# Antibody substitutions against a winged helix-turn-helix protein

An arginine on a short loop between two strands was the landmark of this site on a winged helix-turn-helix domain-containing protein from Fusobacteriales. A glutamate and two lysines lay on the strand leading up to it. None of the antibody Fv designs described here was made or assayed, so structures and outcomes alike are predictions.

Target sequence: MKYSFEKTGAAAGKVWNYLNENGATGIKAMVDNSELKKDEVLLALGWLFREEKIGSEKKGRTIVFFLK

Starting design: VH: EVQLQQSGAELVKPGASVKLSCKASGYTFTDLIMYWVKQRPGQGPEWIGEILAEDGDTKFNEKFKSKATLTVDKSSSTAYIQLSSLTSEDSAVYYCSSLNNGDGNPKMDIYWGQGTTLTVSS VL: DVVMTQTPKFLLVSAGDRVTITCKASQSIERSVAWYQQKPGQSPKLLIYYASTRHTGVPDRFTGSGYGTDFTFTISAVQAEDLAVYFCQQSYGDPYTFGGGTKLEIK

Modelled complex:
């Protein structure tokens, strides 16, 4: 898999939009309902964390993410 | 619609064991985390532990680890709690509760059973 | 264990009053707090999760707020049907723990 600044920025936009439309959600739901692979979702989440756009919470045995 | 149906009230003697059941319907059982909660009158609820319906993996509140055994039966979509060496301190309402840990469910989908009253009396 | 200290233990109010219930966690639990309503003879019902998110179908008069250790649950205009015991619950750490509860009665 090739990683790039441009791909990660684009993935961050897609993840942000998904969270805006669906509210709090987990990594598996993002992967299952997007064209992104798990690695791309994780990088996108890291990008959004760095921008302070998201937070996370525990749901049972998983983690859910939400827009600040 | 998910429903959790618990077994009926139990009256048992000190020192005995009891097994309470919680049957789930309306969902894929193997997607569930099943929780057990003890509630005595006038007290806040206490989390006993949890079991993953898929593989039977458990976590316990240390307070209850030697008291409670959690199991599941996938074929009947039923979770069980067995309480051993019963004393009057075990008299309470016991709830099962479920969380869907499965795919594509972004909402907090927690369901509760109706509770089972356990009375330990000599 | 994370201790959830819930206050007050009892409230007697009139319909239409504003009710405020607080929970203080013994350590930071970020937003990992839920608020439950338990009406007499019934199982608990989830009202609020992640400190401030209303569960589906919960009326707007129920709100929650807070972060870290201090959490607030509010009923903006109490109705007769709100008679219940209310609990906070943290899910940040194992074991999950509940507040001691607040019994709400309406004159």
């Amino acid at each position: 898999m090739k990683y790039s600044f441009e791909k990660t920025g684009a993935a961050a936009g897609k993840v942000w939009n998904y969270l805006n439309e669906n509210g709090a959600t987990g990594i598996k739901a993002m992967v299952d309902n997007s064209e992104l692979k798990k690695d791309e979702v994780l990088l996108a989440l890291g990008w959004l964390f760095r921008e302070e756009k998201i937070g996370s919470e525990k749901k049972g045995r998983t983690i859910v993410f939400f827009l600040k | 619609e998910v429903q959790l149906q618990q077994s009926g009230a139990e009256l048992v003697k000190p020192g005995a064991s009891v097994k309470l059941s919680c049957k789930a319907s309306g969902y894929t059982f193997t997607d569930l985390i099943m929780y057990w909660v003890k509630q005595r009158p006038g007290q806040g609820p206490e989390w006993i532990g949890e079991i993953l319906a898929e593989d039977g993996d458990t976590k316990f509140n240390e307070k209850f680890k030697s008291k409670a055994t959690l199991t599941v039966d996938k074929s009947s979509s039923t979770a069980y709690i067995q309480l051993s060496s019963l004393t009057s301190e075990d008299s309470a309402v016991y709830y099962c509760s479920s969380l869907n840990n499965g795919d594509g469910n972004p909402k907090m989908d927690i369901y509760w059973g109706q509770g089972t009253t356990l009375t330990v009396s000599s | 264990d994370v201790v959830m200290t819930q206050t007050p233990k009892f409230l007697l109010v009139s319909a239409g009053d504003r009710v405020t219930i607080t929970c203080k966690a013994s350590q930071s639990i970020e937003r990992s707090v839920a608020w439950y309503q338990q009406k007499p003879g019934q199982s608990p019902k989830l009202l609020i999760y992640y400190a401030s998110t209303r569960h589906t179908g919960v009326p707007d008069r129920f709100t929650g707020s807070g972060y870290g250790t201090d959490f607030t649950f509010t009923i903006s205009a109490v109705q007769a049907e709100d008679l219940a015991v209310y609990f906070c619950q943290q899910s940040y750490g194992d074991p999950y723990t509940f507040g001691g509860g607040t019994k709400l009665e309406i004159k």

Numbering runs sequentially along each chain. Binder residues are marked heavy or light, and all others belong to the target.

In the starting design, the first baseline, heavy Glu50 and heavy Asp57 formed salt bridges with that arginine, target Arg61. CDR-H3 gathered around target Lys59, light Asp94 paired with target Lys58, and light Ser32 and light Tyr50 met target Glu57.

1. Heavy Leu52→Glu/light Ser32→His/light Tyr50→Glu was predicted to be damaging. The leucine had rested against target Arg61, while the serine hydrogen-bonded to target Glu57 and the tyrosine packed against it. No reliable pose emerged, but replacing that ring with an acid may have repelled Glu57.

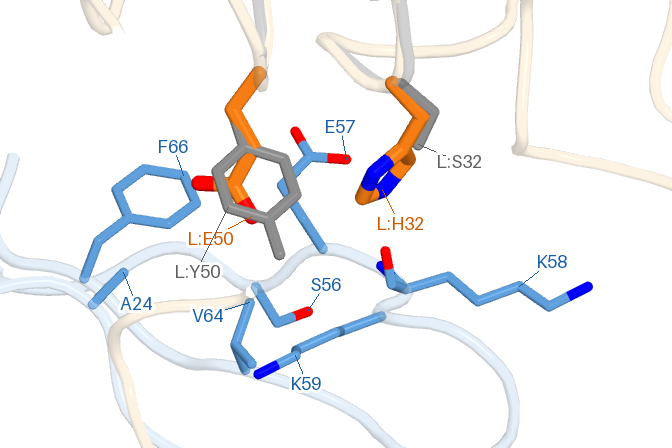
Light Tyr50→Glu/light Ser32→His near target Glu57 and Lys58, with old side chains gray, new ones orange and target residues blue. Each close-up shows one of several predicted models, with close polar atoms joined by dashes; some don't hold up in repeat predictions, and the text doesn't count them.

2. For heavy Glu50→Tyr/heavy Leu52→Gln/heavy Asp57→Trp, the predicted effect was damaging. These CDR-H2 positions had supplied salt bridges and packing to target Arg61. The variant could not be placed with confidence, plausibly because neutral side chains left the arginine without a countercharge.

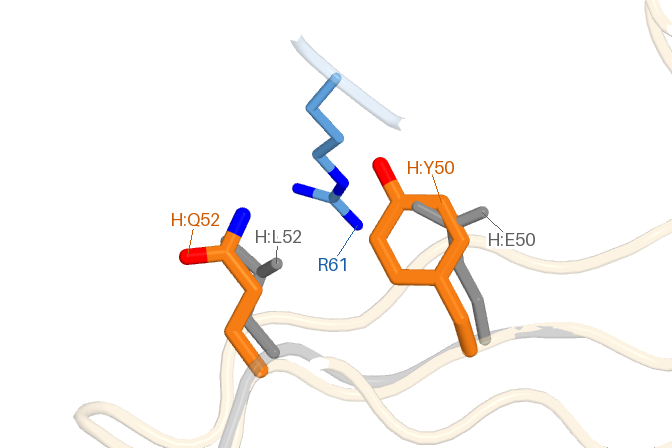
Heavy Glu50→Tyr/heavy Leu52→Gln beside target Arg61.

3. Heavy Asp57→Gln/heavy Met108→Gln came out as damaging in the prediction. The aspartate had paired with target Arg61, and the CDR-H3 methionine had lain against target Lys59. Glutamine offers neither the charge of one nor the nonpolar surface of the other, though the new contacts remained uncertain.

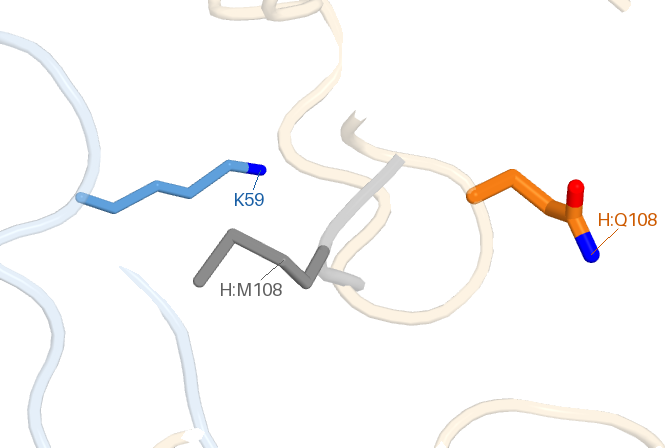
Heavy Met108→Gln beside target Lys59.

4. Heavy Ile33→Phe/heavy Asn105→Gln/light Ser91→Ala was expected to be damaging. The CDR-H1 isoleucine had packed against target Gly60 and Arg61, the asparagine's backbone had hydrogen-bonded to target Lys59, and the serine had grazed target Lys58. Phenylalanine may have crowded the loop, but there was no dependable structure to check.

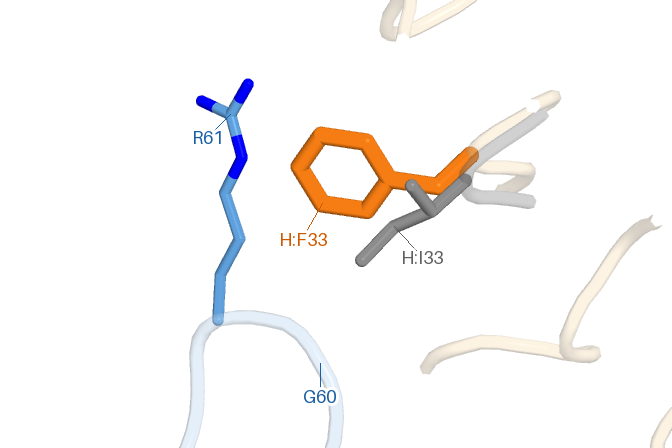
Heavy Ile33→Phe beside target Gly60 and Arg61.

5. Light Ser91→Leu, made alone, was predicted to be damaging. This CDR-L3 serine had only brushed target Lys58, and the variant's pose was unresolved. A larger, nonpolar side chain apparently suited this baseline poorly, for reasons the contacts did not reveal.

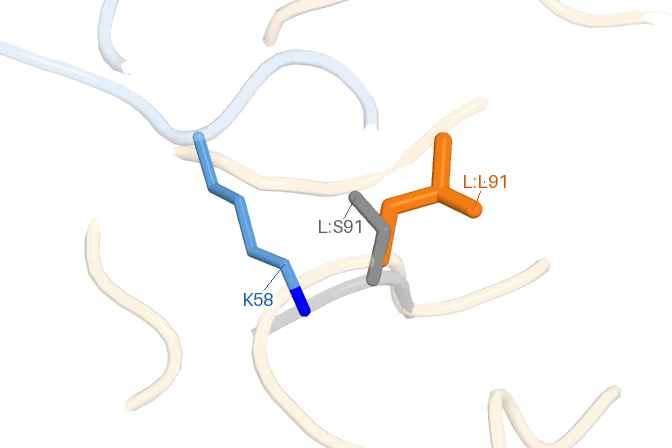
Light Ser91→Leu beside target Lys58.

6. With heavy Leu52→Arg/heavy Asn100→Leu, the computed effect was damaging. The original leucine had leaned on target Arg61, while the asparagine made scant contact with target Lys59. The binding arrangement became unclear, and repulsion between the new arginine and Arg61 was one possible cause.

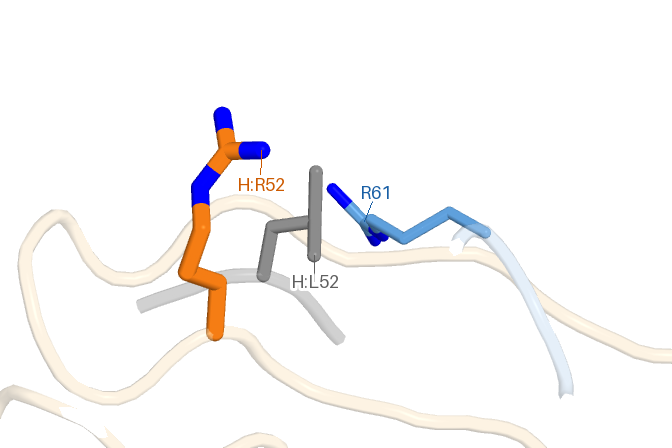
Heavy Leu52→Arg beside target Arg61.

7. Heavy Asp57→Ala/heavy Met108→Glu/light Arg31→His was modelled as damaging. It removed an acid paired with target Arg61, a methionine lying against target Lys59, and a CDR-L1 arginine that skimmed target Glu57 and Phe66. No trustworthy pose resulted, and the added glutamate apparently did not compensate.

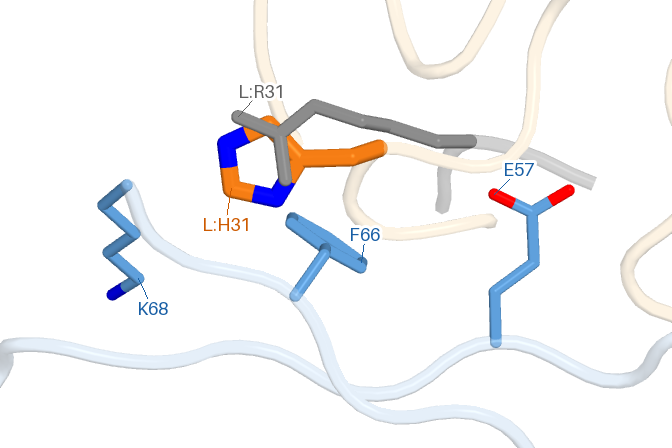
Light Arg31→His near target Glu57, Phe66 and Lys68.

8. The prediction for heavy Thr58→Tyr/heavy Asn101→Tyr was a damaging change. Both original residues had lightly touched target Arg61, with the asparagine also near target Lys59 and Thr62. Large rings may have fitted badly around the loop, although their placement was not established.

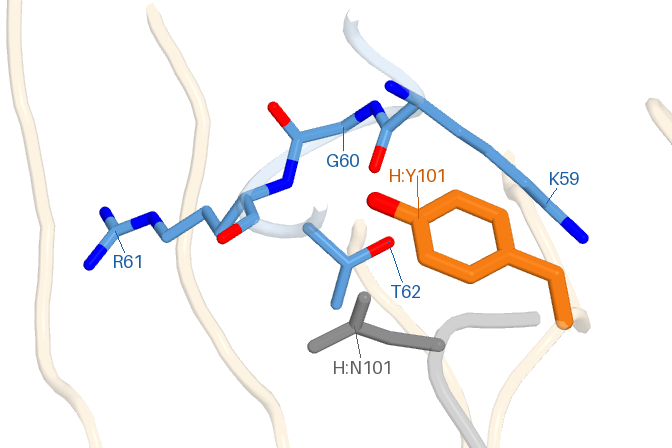
Heavy Asn101→Tyr beside target Lys59, Gly60, Arg61 and Thr62.

9. Heavy Asn101→Ala/light Tyr50→Trp was predicted to be damaging, leaving the starting design as the baseline. Alanine removed a polar group near target Arg61, and tryptophan enlarged the CDR-L2 ring that had rested on target Glu57. The new geometry was uncertain, and either substitution could have been responsible.

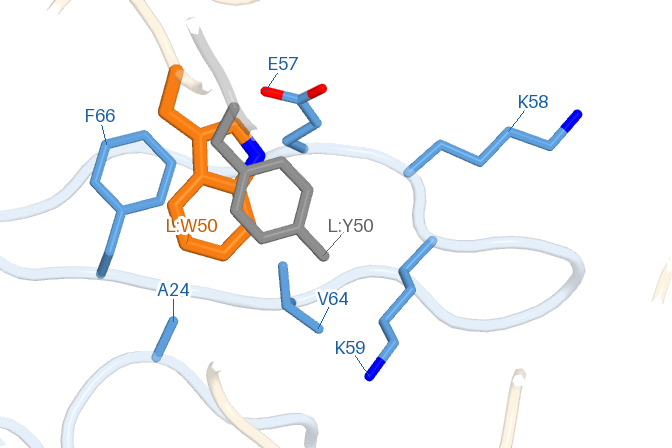
Light Tyr50→Trp near target Glu57, Lys58 and Lys59.

10. Heavy Asn100→Asp was predicted to be advantageous and became the baseline. Before and after, this CDR-H3 residue made only marginal contact with target Lys59. Nearby, however, the backbone of heavy Gly102 gained a hydrogen bond to Lys59, and heavy Asp103 gained packing and a backbone-to-backbone hydrogen bond with target Gly26. Heavy Ile33 lost its packing against target Gly60, and heavy Lys107 its backbone bond to Lys59. Aspartate adds negative charge with little change in size, so it may have both resettled CDR-H3 and complemented the basic site.

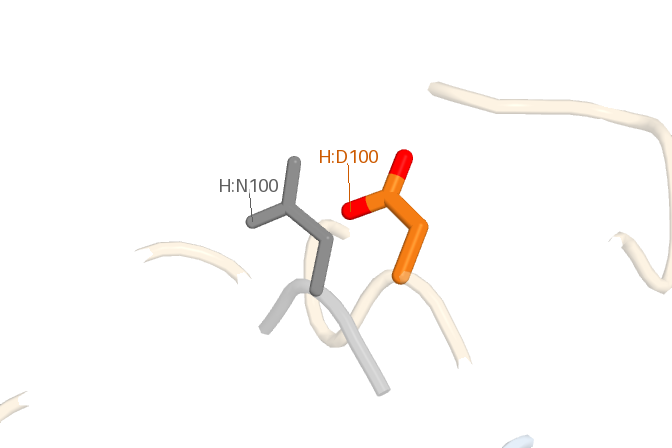
A close view of heavy Asn100→Asp.

11. Heavy Asn101→Lys/heavy Met108→Leu was computed to be severely damaging and was not kept. In the baseline, the asparagine hydrogen-bonded to the backbone of target Arg61, and the methionine lay against target Lys59. No convincing pose remained. Lysine may have broken that bond while bringing positive charge to a positive loop, though the leucine could also have contributed.

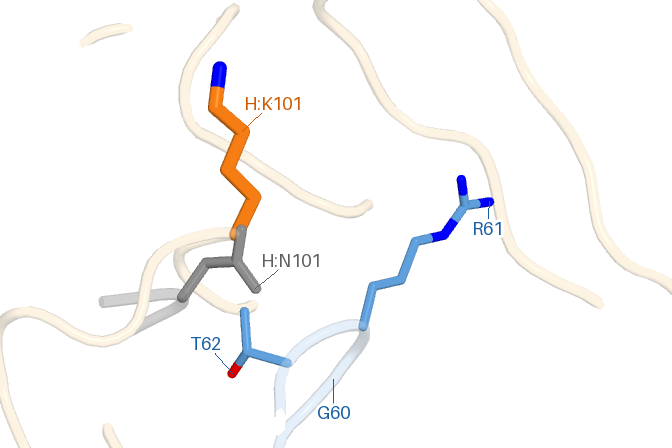
Heavy Asn101→Lys beside target Gly60, Arg61 and Thr62.

12. Heavy Gly104→Lys/heavy Pro106→Arg/light Ser91→Leu had an advantageous predicted effect, and all three were carried forward. The CDR-H3 proline had rested on target Gly23, whereas the arginine packed against target Ala24 and Phe66 and formed a salt bridge with target Glu57. The new lysine and leucine remained peripheral. Heavy Asn105 and heavy Lys107 gained hydrogen bonds to target Lys59, while heavy Leu52 lost its packing against target Arg61. A long, basic side chain reaching the site's acid was a plausible explanation, but it was never tried alone. The leucine, unfavorable in variant 5, may simply have been a passenger.

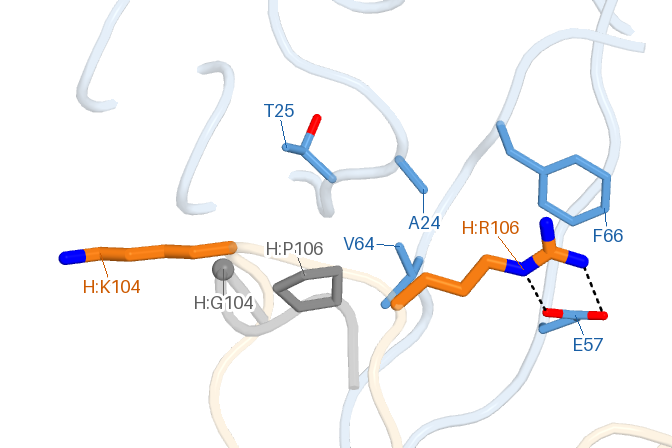
Heavy Pro106→Arg/heavy Gly104→Lys near target Ala24, Thr25, Glu57 and Phe66.

13. Heavy Leu99→Gln/heavy Asn101→Arg was expected to be damaging, so the baseline stood. Glutamine, like leucine, only grazed target Lys59 and Gly60. The arginine gave up the asparagine's packing and hydrogen bond at target Arg61 and merely brushed target Thr62. Heavy Asp103 also lost bonds to the backbone of target Ile27 and Lys28, and heavy Ile33 its packing against Arg61. These losses apparently outweighed gains that included a salt bridge from heavy Asp100 to Lys59.

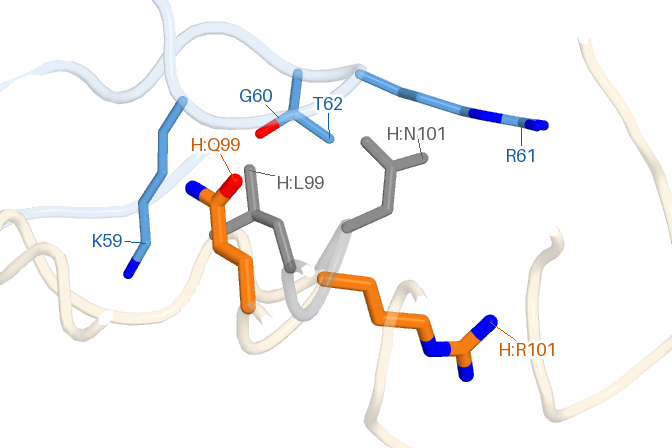
Heavy Asn101→Arg/heavy Leu99→Gln beside target Lys59, Gly60, Arg61 and Thr62.

14. Heavy Gly102→Ser/light Tyr96→Glu was modelled as advantageous and entered the baseline. Serine kept the glycine's backbone hydrogen bond to target Lys59. In CDR-L3, glutamate lost the tyrosine's hydrogen bond to target Lys58 and found no lasting partner. The contacts did not explain the gain, though a less flexible CDR-H3 or a more negative surface might have.

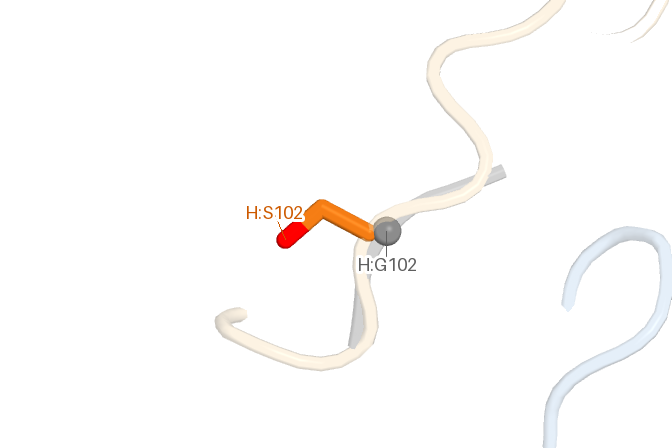
A close view of heavy Gly102→Ser.

15. For heavy Thr58→Val/light Leu91→Trp/light Tyr92→Gly, the predicted effect was advantageous, and the variant became the baseline. Where leucine had hardly reached target Lys58, tryptophan packed against it, hydrogen-bonded to its backbone, and bonded to it through its own backbone too. Valine stayed at the fringe of target Arg61, and glycine lost the tyrosine's faint contact with Lys58. An indole offers both a broad face and a hydrogen-bond donor, which probably suited the lysine, although the neighboring glycine may have helped make room.

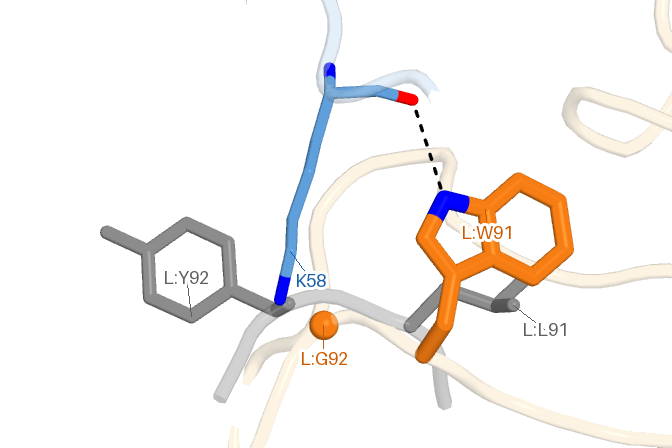
Light Leu91→Trp/light Tyr92→Gly beside target Lys58.

16. Heavy Asp57→Trp alone was predicted to be strongly damaging and was dropped. Its backbone hydrogen bond to target Arg61 survived, but the salt bridge disappeared, as did packing by heavy Leu52. Relief of a like-charge approach between heavy Lys59 and target Arg61 did not make up for this. Together with variants 2, 3 and 7, the result suggested a need for the acid, although tryptophan's bulk may have added to the cost.

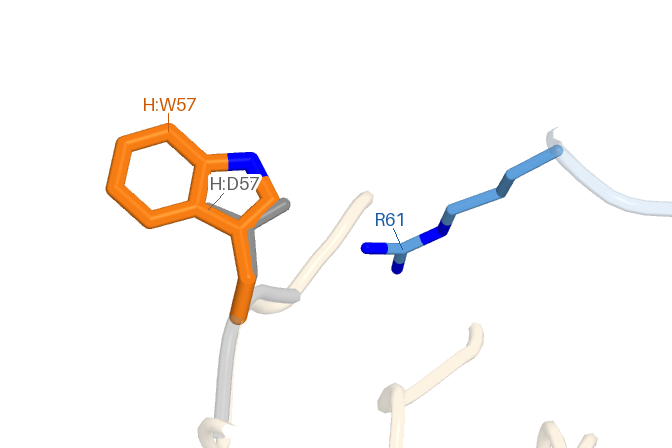
Heavy Asp57→Trp beside target Arg61.

17. Heavy Asp57→Tyr/heavy Arg106→Asp/light Trp91→Thr had a severely damaging computed effect. It removed salt-bridge partners of target Arg61 and Glu57, along with the ring against target Lys58. The complex could not be modelled reliably, and the new aspartate may also have repelled Glu57.

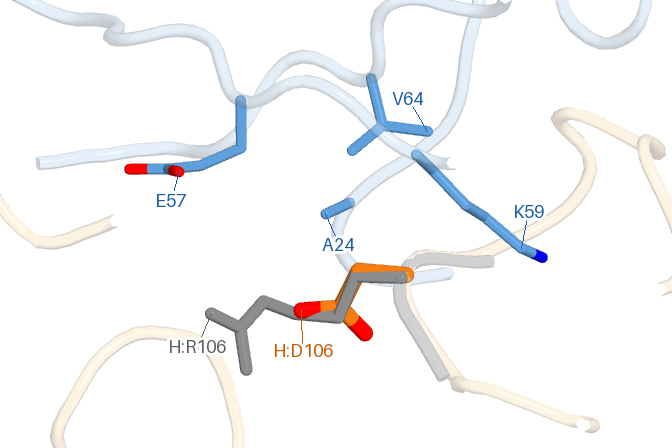
Heavy Arg106→Asp near target Ala24, Glu57, Lys59 and Val64.

The best design overall was variant 15, predicted to be far better than the start, with moderate confidence in its modelled interface. It carried heavy Thr58→Val/Asn100→Asp/Gly102→Ser/Gly104→Lys/Pro106→Arg and light Ser91→Trp/Tyr92→Gly/Tyr96→Glu.

Final design: VH: EVQLQQSGAELVKPGASVKLSCKASGYTFTDLIMYWVKQRPGQGPEWIGEILAEDGDVKFNEKFKSKATLTVDKSSSTAYIQLSSLTSEDSAVYYCSSLDNSDKNRKMDIYWGQGTTLTVSS VL: DVVMTQTPKFLLVSAGDRVTITCKASQSIERSVAWYQQKPGQSPKLLIYYASTRHTGVPDRFTGSGYGTDFTFTISAVQAEDLAVYFCQQWGGDPETFGGGTKLEIK

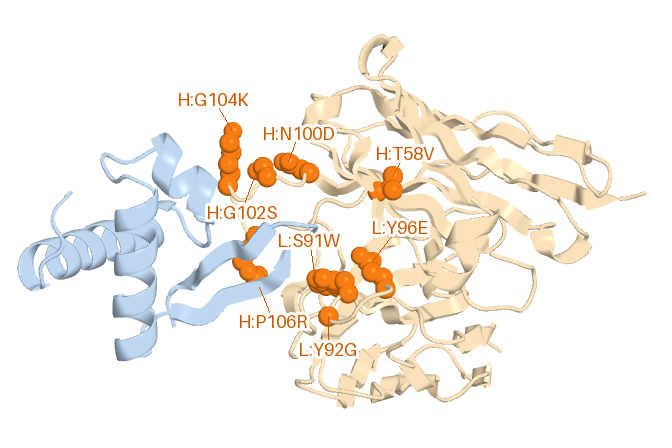
The whole final complex, with the target pale blue, the binder pale orange and side chains that differ from the start as orange spheres.

The predictions favored matching the target's charges locally. Target Arg61 was best served by the acids heavy Glu50 and heavy Asp57, with the clearest evidence for the latter, alongside nonpolar heavy Leu52 and a small polar partner for its backbone, heavy Asn101. Target Lys58 suited aromatic light Trp91 and acidic light Asp94, while target Glu57 suited basic heavy Arg106 and the ring of light Tyr50.

They also favored an acid at heavy position 100, in a CDR-H3 that offered backbone hydrogen bonds to target Lys59 and set heavy Asp103 against the backbone of target Gly26 to Ala29. The changes to avoid, mostly inferred from combined substitutions, were removing the acids around Arg61, putting basic or aromatic side chains at heavy position 101, adding charge at heavy position 52, and placing an acid opposite target Glu57.